Reading a designed binder against a DUF7668 domain, one change at a time

The target is a DUF7668 domain-containing protein from Micrococcales, and the sequence used here may be one domain of it. Its function is not established, so the surface itself has to be the guide. Target sequence: MNVIRPPEGEEEGPIPLAWRPTLTAIVDSLVRRDPVVAQHLQDVERVSDAVRDQCVEALAAYGDIEFVRLPKSSWDSSVCQKWGDYWRCYIDLWTAQEGRSDLVLEVTARVTPNGFRFAVGSAYVP

The site combines a sheet, two helical patches and the chain's tail. Trp83, Tyr90, Val104 and Tyr124 offer aromatic and greasy surface on the strands, and Val125 and Pro126 extend it at the tail. Around them lie acids (Glu12, Asp92, Asp102) and arginines (Arg88, Arg100). A binder therefore has to cover greasy surface and answer charges of both signs.

The binder is a 63-residue minibinder made of helices. Starting sequence: SEREERREKYIKPLIAAAEKLIAEGKVDPEEVNEIIKRAYEAKEKDSYQKQFRKLLKIVEEAQ

In silico complex, binder last:
Amino acid sequence: MNVIRPPEGEEEGPIPLAWRPTLTAIVDSLVRRDPVVAQHLQDVERVSDAVRDQCVEALAAYGDIEFVRLPKSSWDSSVCQKWGDYWRCYIDLWTAQEGRSDLVLEVTARVTPNGFRFAVGSAYVP
Amino acid sequence: SEREERREKYIKPLIAAAEKLIAEGKVDPEEVNEIIKRAYEAKEKDSYQKQFRKLLKIVEEAQ
């Protein structure tokens, strides 16, 4: 399984290594309840208040459970898939009490001249 | 259960959207119905979520 390039076909694949620091930082920001998600990351599109509030509410509503910084084990199950000219990432969120949760963070990745740009979509239990 | 209620919250609107697309002739009813069947038969998180993502992609790409 190639973790250097994102999948180009219809099949899902692992999250590319190069995307993992940014995705980790997005999750950290949500876990911390930052007022502006990932404010200092230049490769993340500004997250609207509505999107931030939806994501934070999903974490809070999941239960009396502490979500944690994304561990390396999340990359064993998190996937991305090509959607036309961009990718959707489905990131498994982890908790202190249960380990891997049922809650997923959806983030899109798009090619830019300088690399990739990420946009936070939503958090939900598929 | 609480897990089942959470899943119903998100999959029900997705199924409704897929059924509308079937009625409009935009998606294959056999493919959609098989995905829904496998989603409800799934015993493990990864198996269920894979079917959910298949349905999501079909619905969003047909709209």

Helix 3 does most of the work: Arg53 pairs with the target's Glu12, Phe52 covers Tyr124 and Pro126, and Leu56 and Lys57 meet Trp83. Helix 1 adds Arg3, Arg6 and Tyr10. All the structures and outcomes below are computed predictions; none has been measured in a laboratory. Each candidate is compared with the parent sequence, meaning the best design so far.

In what direction, if any, would Y48R move binding to the target?
Prediction: Downward. On helix 3, Tyr48 rests against the target's Pro126. The modelled arginine finds no steady partner, and nearby Phe52 loses Tyr124 and Pro126 while Arg53 loses Val79. New salt bridges from Arg3 and Arg7 don't make up for this, perhaps because so much greasy contact goes. The parent sequence keeps Tyr48.

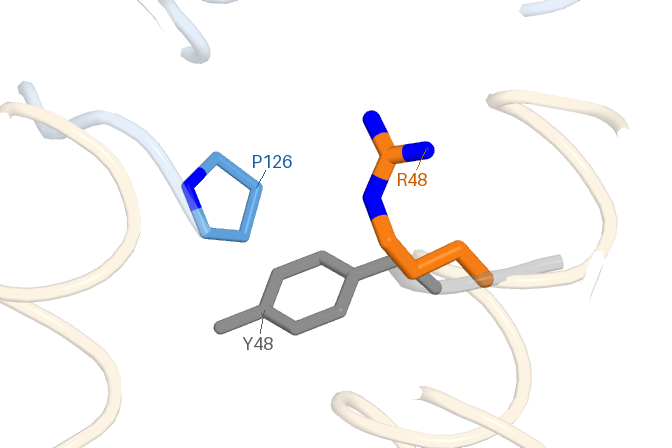
Close-up of Y48R, with the old side chain in gray, the new one in orange and the target's Pro126 in blue. Throughout, dashed lines are the polar contacts of just the one model drawn; the description keeps to bonds found in a majority of the models.

Does Q49K sacrifice binding strength?
Prediction: No, strength improves. Gln49, also on helix 3, only touches the target's Pro126. Lysine keeps that contact, reaches Val104 and forms a salt bridge with Asp92. Neighboring Lys45 gives up its contacts with Arg100 and Ser101, yet the trade is still favorable. A likely reason is that a positive charge suits an acid that neutral glutamine cannot pair with. Lys49 joins the parent sequence.

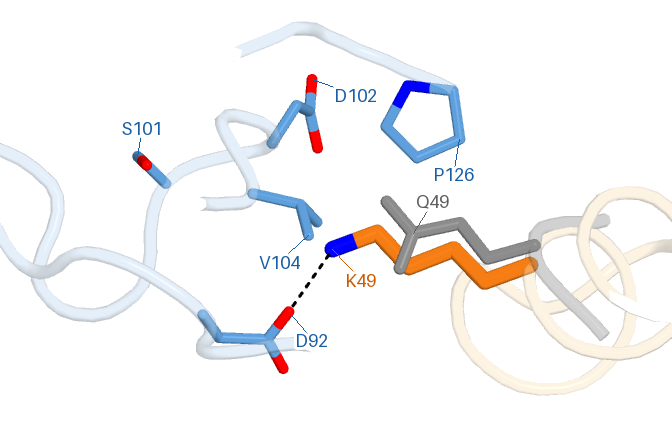
Close-up of Q49K with the target's Asp92, Ser101, Asp102, Val104 and Pro126.

Rate F52K as a modification to the binder's binding.
Prediction: Harmful, most likely, and by a wide margin. Phe52 sits on helix 3 against the target's Tyr124 and Pro126. With lysine there, the model no longer settles on a trustworthy placement, so there are no new contacts to interpret. Swapping an aromatic ring for a charged chain on greasy surface plausibly explains the drop. Phe52 stays.

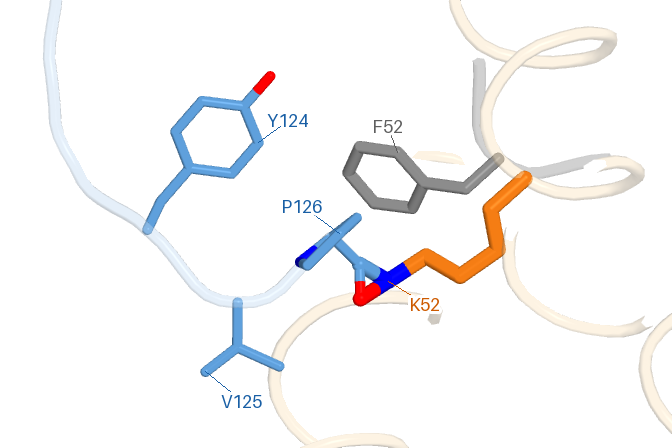
Close-up of F52K with the target's Tyr124, Val125 and Pro126.

Is Y48R, now placed beside Lys49, something I'd regret ordering, binding-wise?
Prediction: No, it improves binding. Tyr48 again starts out against the target's Pro126. This time the arginine stays on Pro126 and also hydrogen-bonds to its backbone. Arg7 gains a salt bridge with Asp102, and Lys49 gains a hydrogen bond to the backbone of Ser101. The same change did poorly beside Gln49, so its value seems to depend on its surroundings, though the contacts don't show exactly how. The parent sequence now carries Arg48 and Lys49.

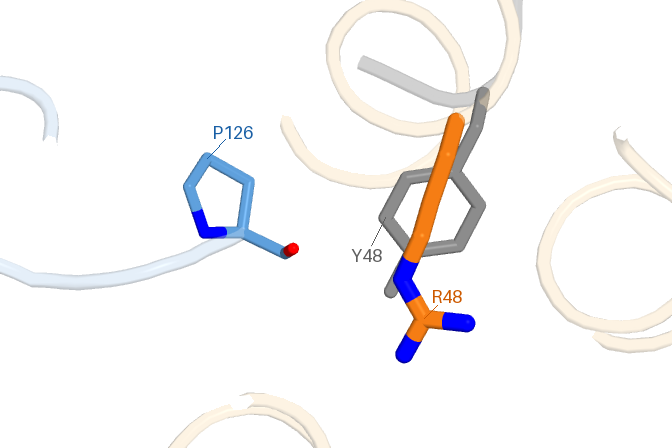
Close-up of Y48R in the Lys49 background, with the target's Pro126.

Could I trouble you to assess whether R53V turns this binder into a better or a worse binder?
Prediction: A much worse binder. Arg53, in the middle of helix 3, pairs with the target's Glu12 and lies against Val79 and Tyr90. The valine version gives no reliable placement. Valine is short and uncharged, so it cannot form the salt bridge, which probably contributes. Arg53 stays.

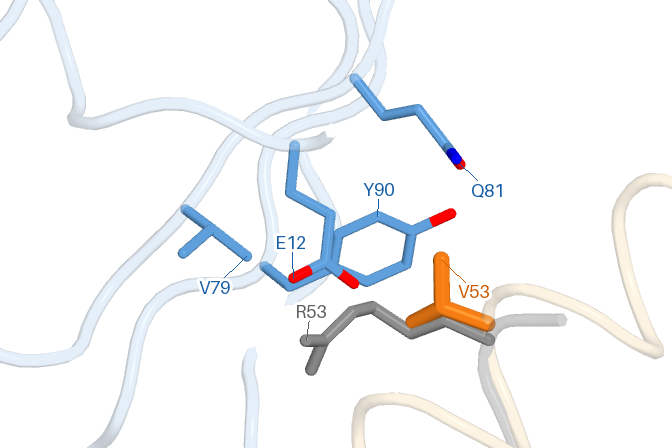
Close-up of R53V with the target's Glu12, Val79, Gln81 and Tyr90.

In what direction, if any, would K50Y move binding to the target?
Prediction: No direction; it stays put. Lys50 is on helix 3 but has only a marginal contact with the target's Glu12. Tyrosine makes fuller contact with that residue, but the expected binding hardly shifts. One added contact at the edge may simply be worth little. The parent sequence is unchanged.

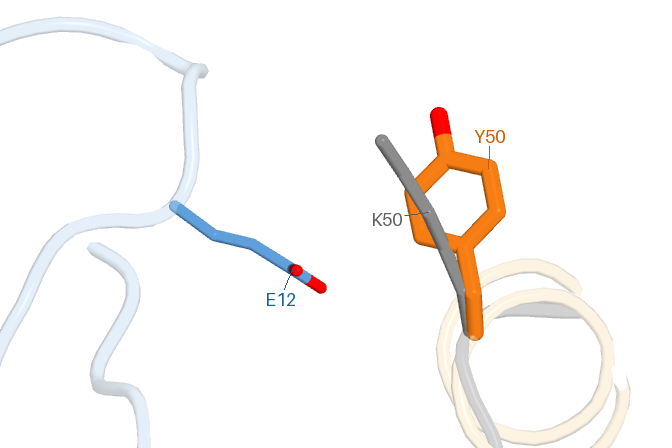
Close-up of K50Y with the target's Glu12.

Does L56G sacrifice binding strength?
Prediction: Yes, a great deal of it. Leu56, on helix 3, covers the target's Trp83, and glycine leaves that contact almost empty. The damage spreads: Arg48 loses its hydrogen bond to Pro126, Phe52 loses Tyr124 and Arg53 loses Val79. Glycine has no side chain to fill the space and also tends to loosen helices, so either effect could be at work. Leu56 stays.

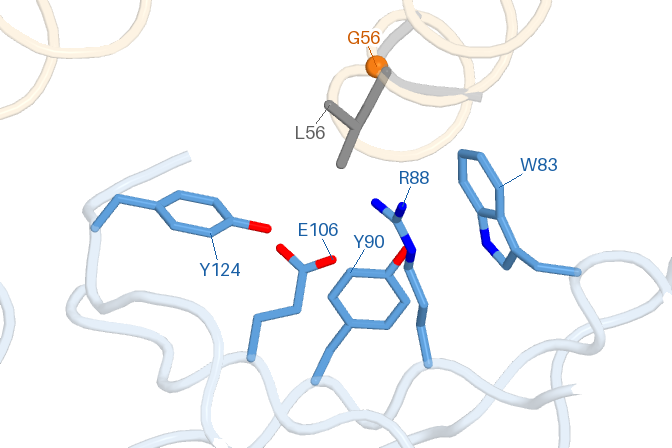
Close-up of L56G with the target's Trp83, Arg88, Tyr90, Glu106 and Tyr124.

Rate K49H as a modification to the binder's binding.
Prediction: Harmful, most likely, and severely so. Lys49 holds the target's Asp92 through a salt bridge and hydrogen-bonds to the backbone of Ser101. Histidine drops both, although it gains Tyr90 and Tyr124, including a hydrogen bond to the latter. More aromatic contact evidently doesn't compensate in the model, perhaps because histidine is shorter and mostly uncharged at neutral pH. Lys49 stays.

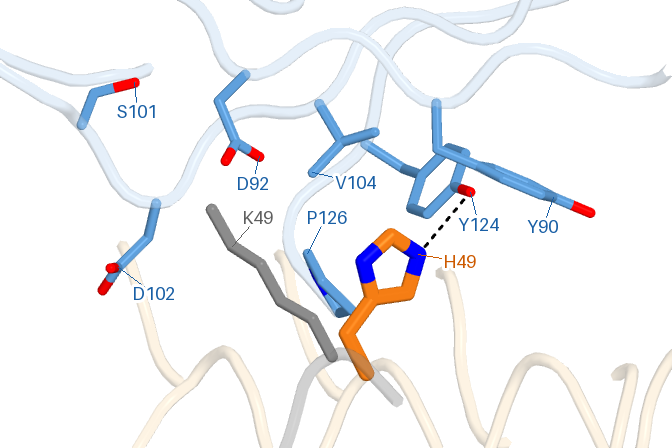
Close-up of K49H with the target's Tyr90, Asp92, Ser101, Asp102, Val104, Tyr124 and Pro126.

Is L56Y something I'd regret ordering, binding-wise?
Prediction: Probably; binding gets much worse. Leu56 is the helix 3 residue lying against the target's Trp83. With tyrosine, the model finds no dependable placement, so the new contacts can't be read. Tyrosine is bulkier than leucine, and a lack of room is one possible cause. The parent sequence keeps Leu56.

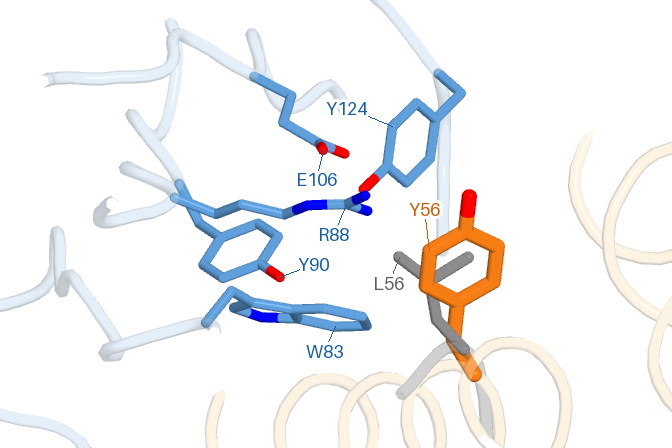
Close-up of L56Y with the target's Trp83, Arg88, Tyr90, Glu106 and Tyr124.

Could I trouble you to assess whether A39Y turns this binder into a better or a worse binder?
Prediction: A better binder. Ala39 is on helix 2, which has no steady contact with the target. Tyrosine reaches the target's Pro126, and Arg7 moves onto the same proline. Arg7 gives up its salt bridge with Asp102, but Arg48 forms one there instead. An aromatic ring against proline is a favorable pairing, which may account for the gain. Tyr39 joins Arg48 and Lys49 in the parent sequence.

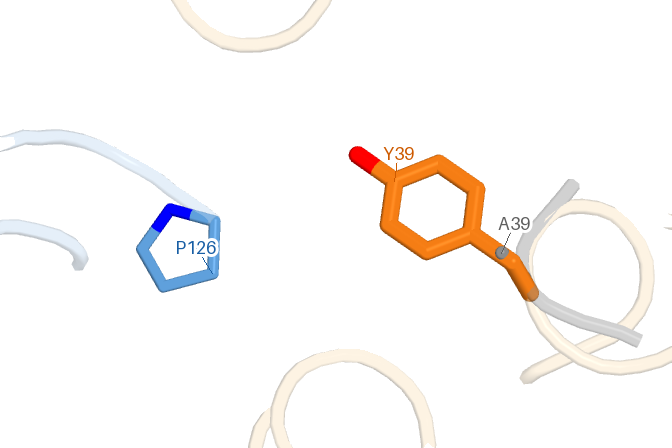
Close-up of A39Y with the target's Pro126.

In what direction, if any, would K45Q move binding to the target?
Prediction: No direction; it stays put. Lys45, near the start of helix 3, lies on the target's Arg100 and pairs with Asp102. Glutamine keeps the first contact and loses the salt bridge, while Lys49 picks up a hydrogen bond to the backbone of Asp102. That bond may offset the loss. Lys45 stays.

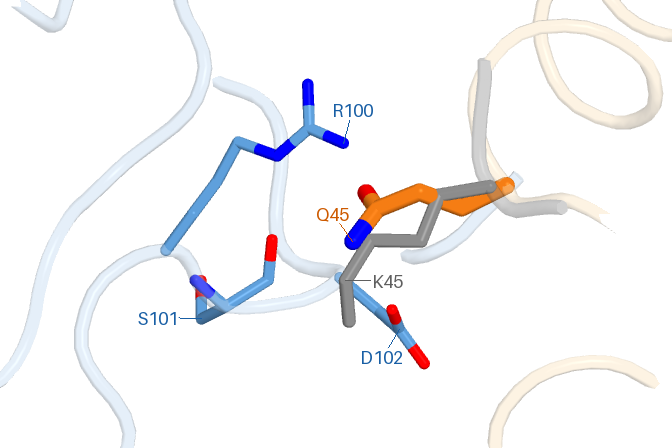
Close-up of K45Q with the target's Arg100, Ser101 and Asp102.

Does R3A sacrifice binding strength?
Prediction: No, strength is preserved. Arg3, near the start of helix 1, forms salt bridges with the target's Glu98 and Asp102. Alanine removes both and leaves only a trace of contact with Asp102. Salt bridges exposed to water often contribute little, which would fit this result. The parent sequence keeps Arg3.

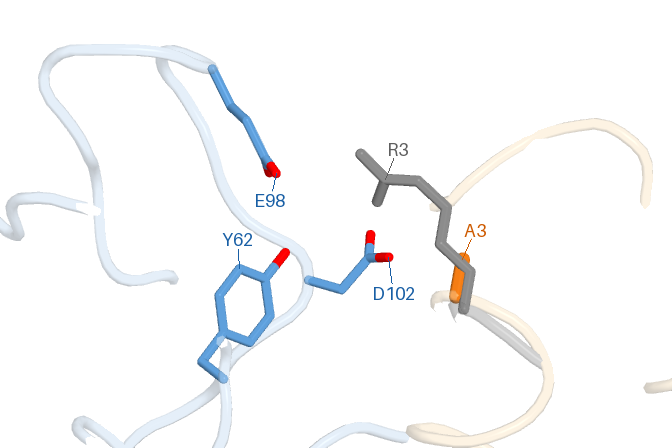
Close-up of R3A with the target's Tyr62, Glu98 and Asp102.

Rate R53N as a modification to the binder's binding.
Prediction: Harmful, most likely, and strongly. Arg53 pairs with the target's Glu12 and lies on Val79 and Tyr90. Asparagine hydrogen-bonds to Glu12 and Tyr124 and still touches Tyr90, but loses Val79 and the salt bridge. Arg48 also loses its bonds to Asp102 and Pro126. A short, neutral side chain seems unable to replace arginine's reach and charge. Arg53 stays.

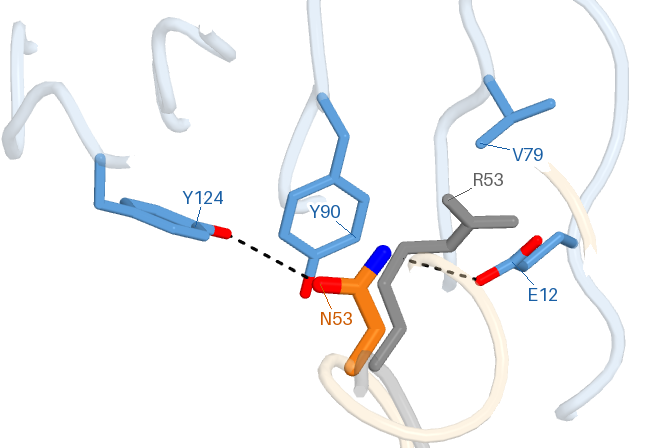
Close-up of R53N with the target's Glu12, Val79, Tyr90 and Tyr124.

Is K45A something I'd regret ordering, binding-wise?
Prediction: Not really; binding is unchanged. Lys45 lies on the target's Arg100 and pairs with Asp102, and alanine all but gives up both. As with glutamine here, losing the charge costs little in the model, which suggests that this salt bridge adds little. Lys45 stays.

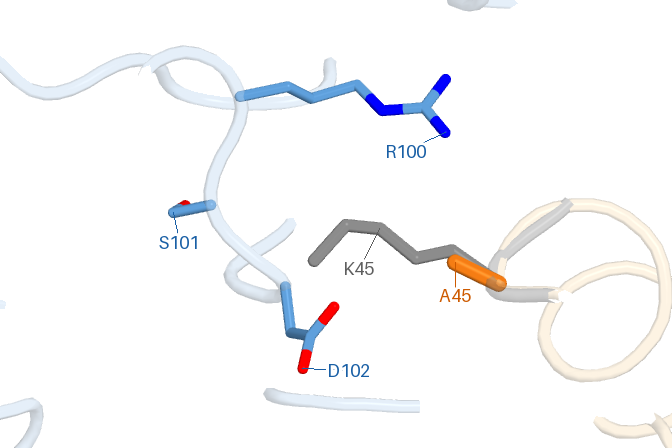
Close-up of K45A with the target's Arg100, Ser101 and Asp102.

Could I trouble you to assess whether E60V turns this binder into a better or a worse binder?
Prediction: Neither; it stays comparable. Glu60, toward the end of helix 3, touches the target's Trp83 and pairs with Arg88. Valine keeps Trp83 but not the salt bridge, and Lys57 loses its hydrogen bond to the backbone of Lys82. Greasy contact between valine and the tryptophan may balance the lost polar ones. Glu60 stays.

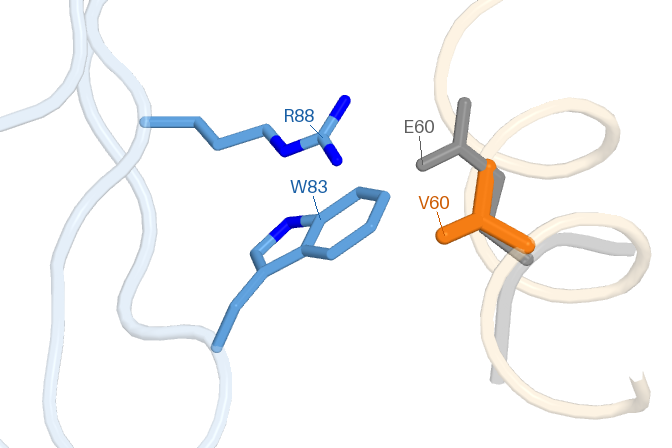
Close-up of E60V with the target's Trp83 and Arg88.

In what direction, if any, would K50R move binding to the target?
Prediction: No direction; it stays put. Lys50 only grazes the target's Glu12, and arginine does the same. The charge is unchanged, so little difference is expected. Arg6 loses its contact with Val125, without visible cost. Lys50 stays.

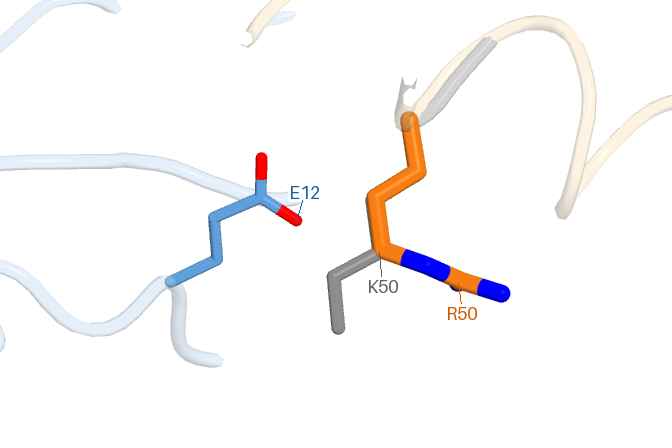
Close-up of K50R with the target's Glu12.

Does R6A sacrifice binding strength?
Prediction: No, strength is preserved. Arg6, on helix 1, lies on the target's Tyr62 and Val125 and hydrogen-bonds to the backbone of Tyr62. Alanine keeps only Val125, but Arg3 takes over at Tyr62, with both packing and hydrogen bonds. That substitution by a neighbor probably explains the even result. Arg6 stays.

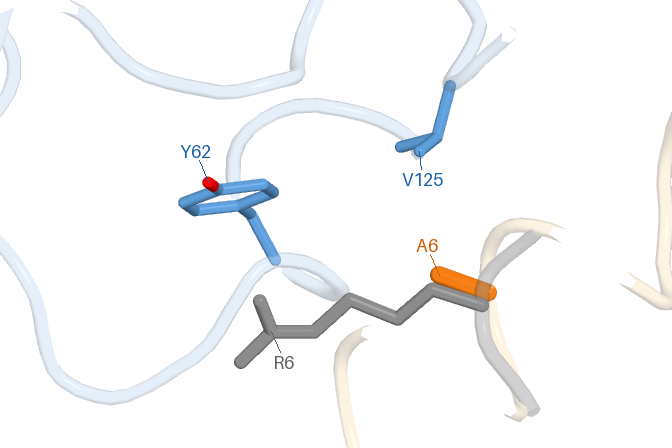
Close-up of R6A with the target's Tyr62 and Val125.

Rate R53K as a modification to the binder's binding.
Prediction: Harmful, most likely, and by a large margin. Lysine keeps Arg53's salt bridge with the target's Glu12 and its contact with Tyr90, but loses Val79. Arg48 again loses Asp102 and Pro126. Positive charge alone is therefore not enough here; arginine's larger, flatter end group may matter. The parent sequence keeps Arg53.

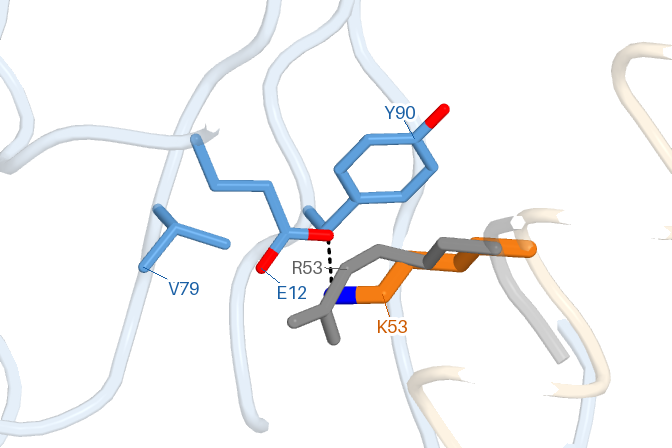
Close-up of R53K with the target's Glu12, Val79 and Tyr90.

The best design overall carries Q49K, Y48R and A39Y, and is predicted to bind far better than the starting one. Final sequence: SEREERREKYIKPLIAAAEKLIAEGKVDPEEVNEIIKRYYEAKEKDSRKKQFRKLLKIVEEAQ

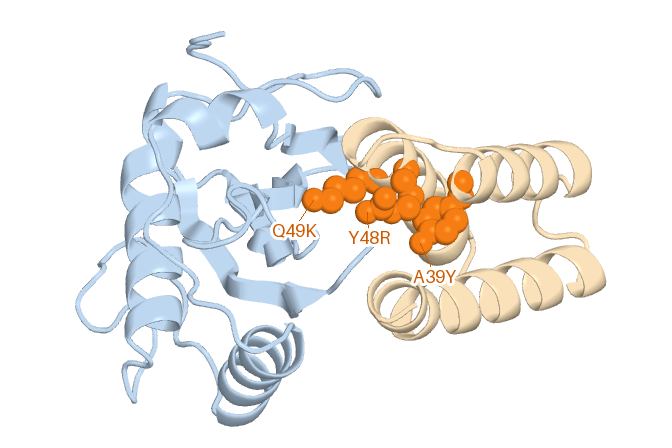
The whole final complex, with the target in pale blue, the binder in pale orange and the side chains that differ from the start as orange spheres.

What does this target want from a binder? The predictions favor a helix whose center is left alone. Position 53 calls for arginine, since valine, asparagine and lysine all fail badly there. Position 52 favors an aromatic side chain over lysine on Tyr124 and Pro126. Position 56 favors leucine near Trp83, with glycine and tyrosine both much worse. Position 49 wants lysine, which can pair with Asp92 while lying along Val104 and Pro126; glutamine and histidine both do worse.

Pro126 rewards extra cover: tyrosine at 39 helps, and so does arginine at 48, though the latter was favorable only once Lys49 was in place. Positions 3, 6, 45, 50 and 60 tolerate the changes tried, so they are reasonable places to adjust other properties. The main things to avoid are trimming or swapping the central helix 3 side chains, and assuming that a salt bridge seen in a model must be worth much.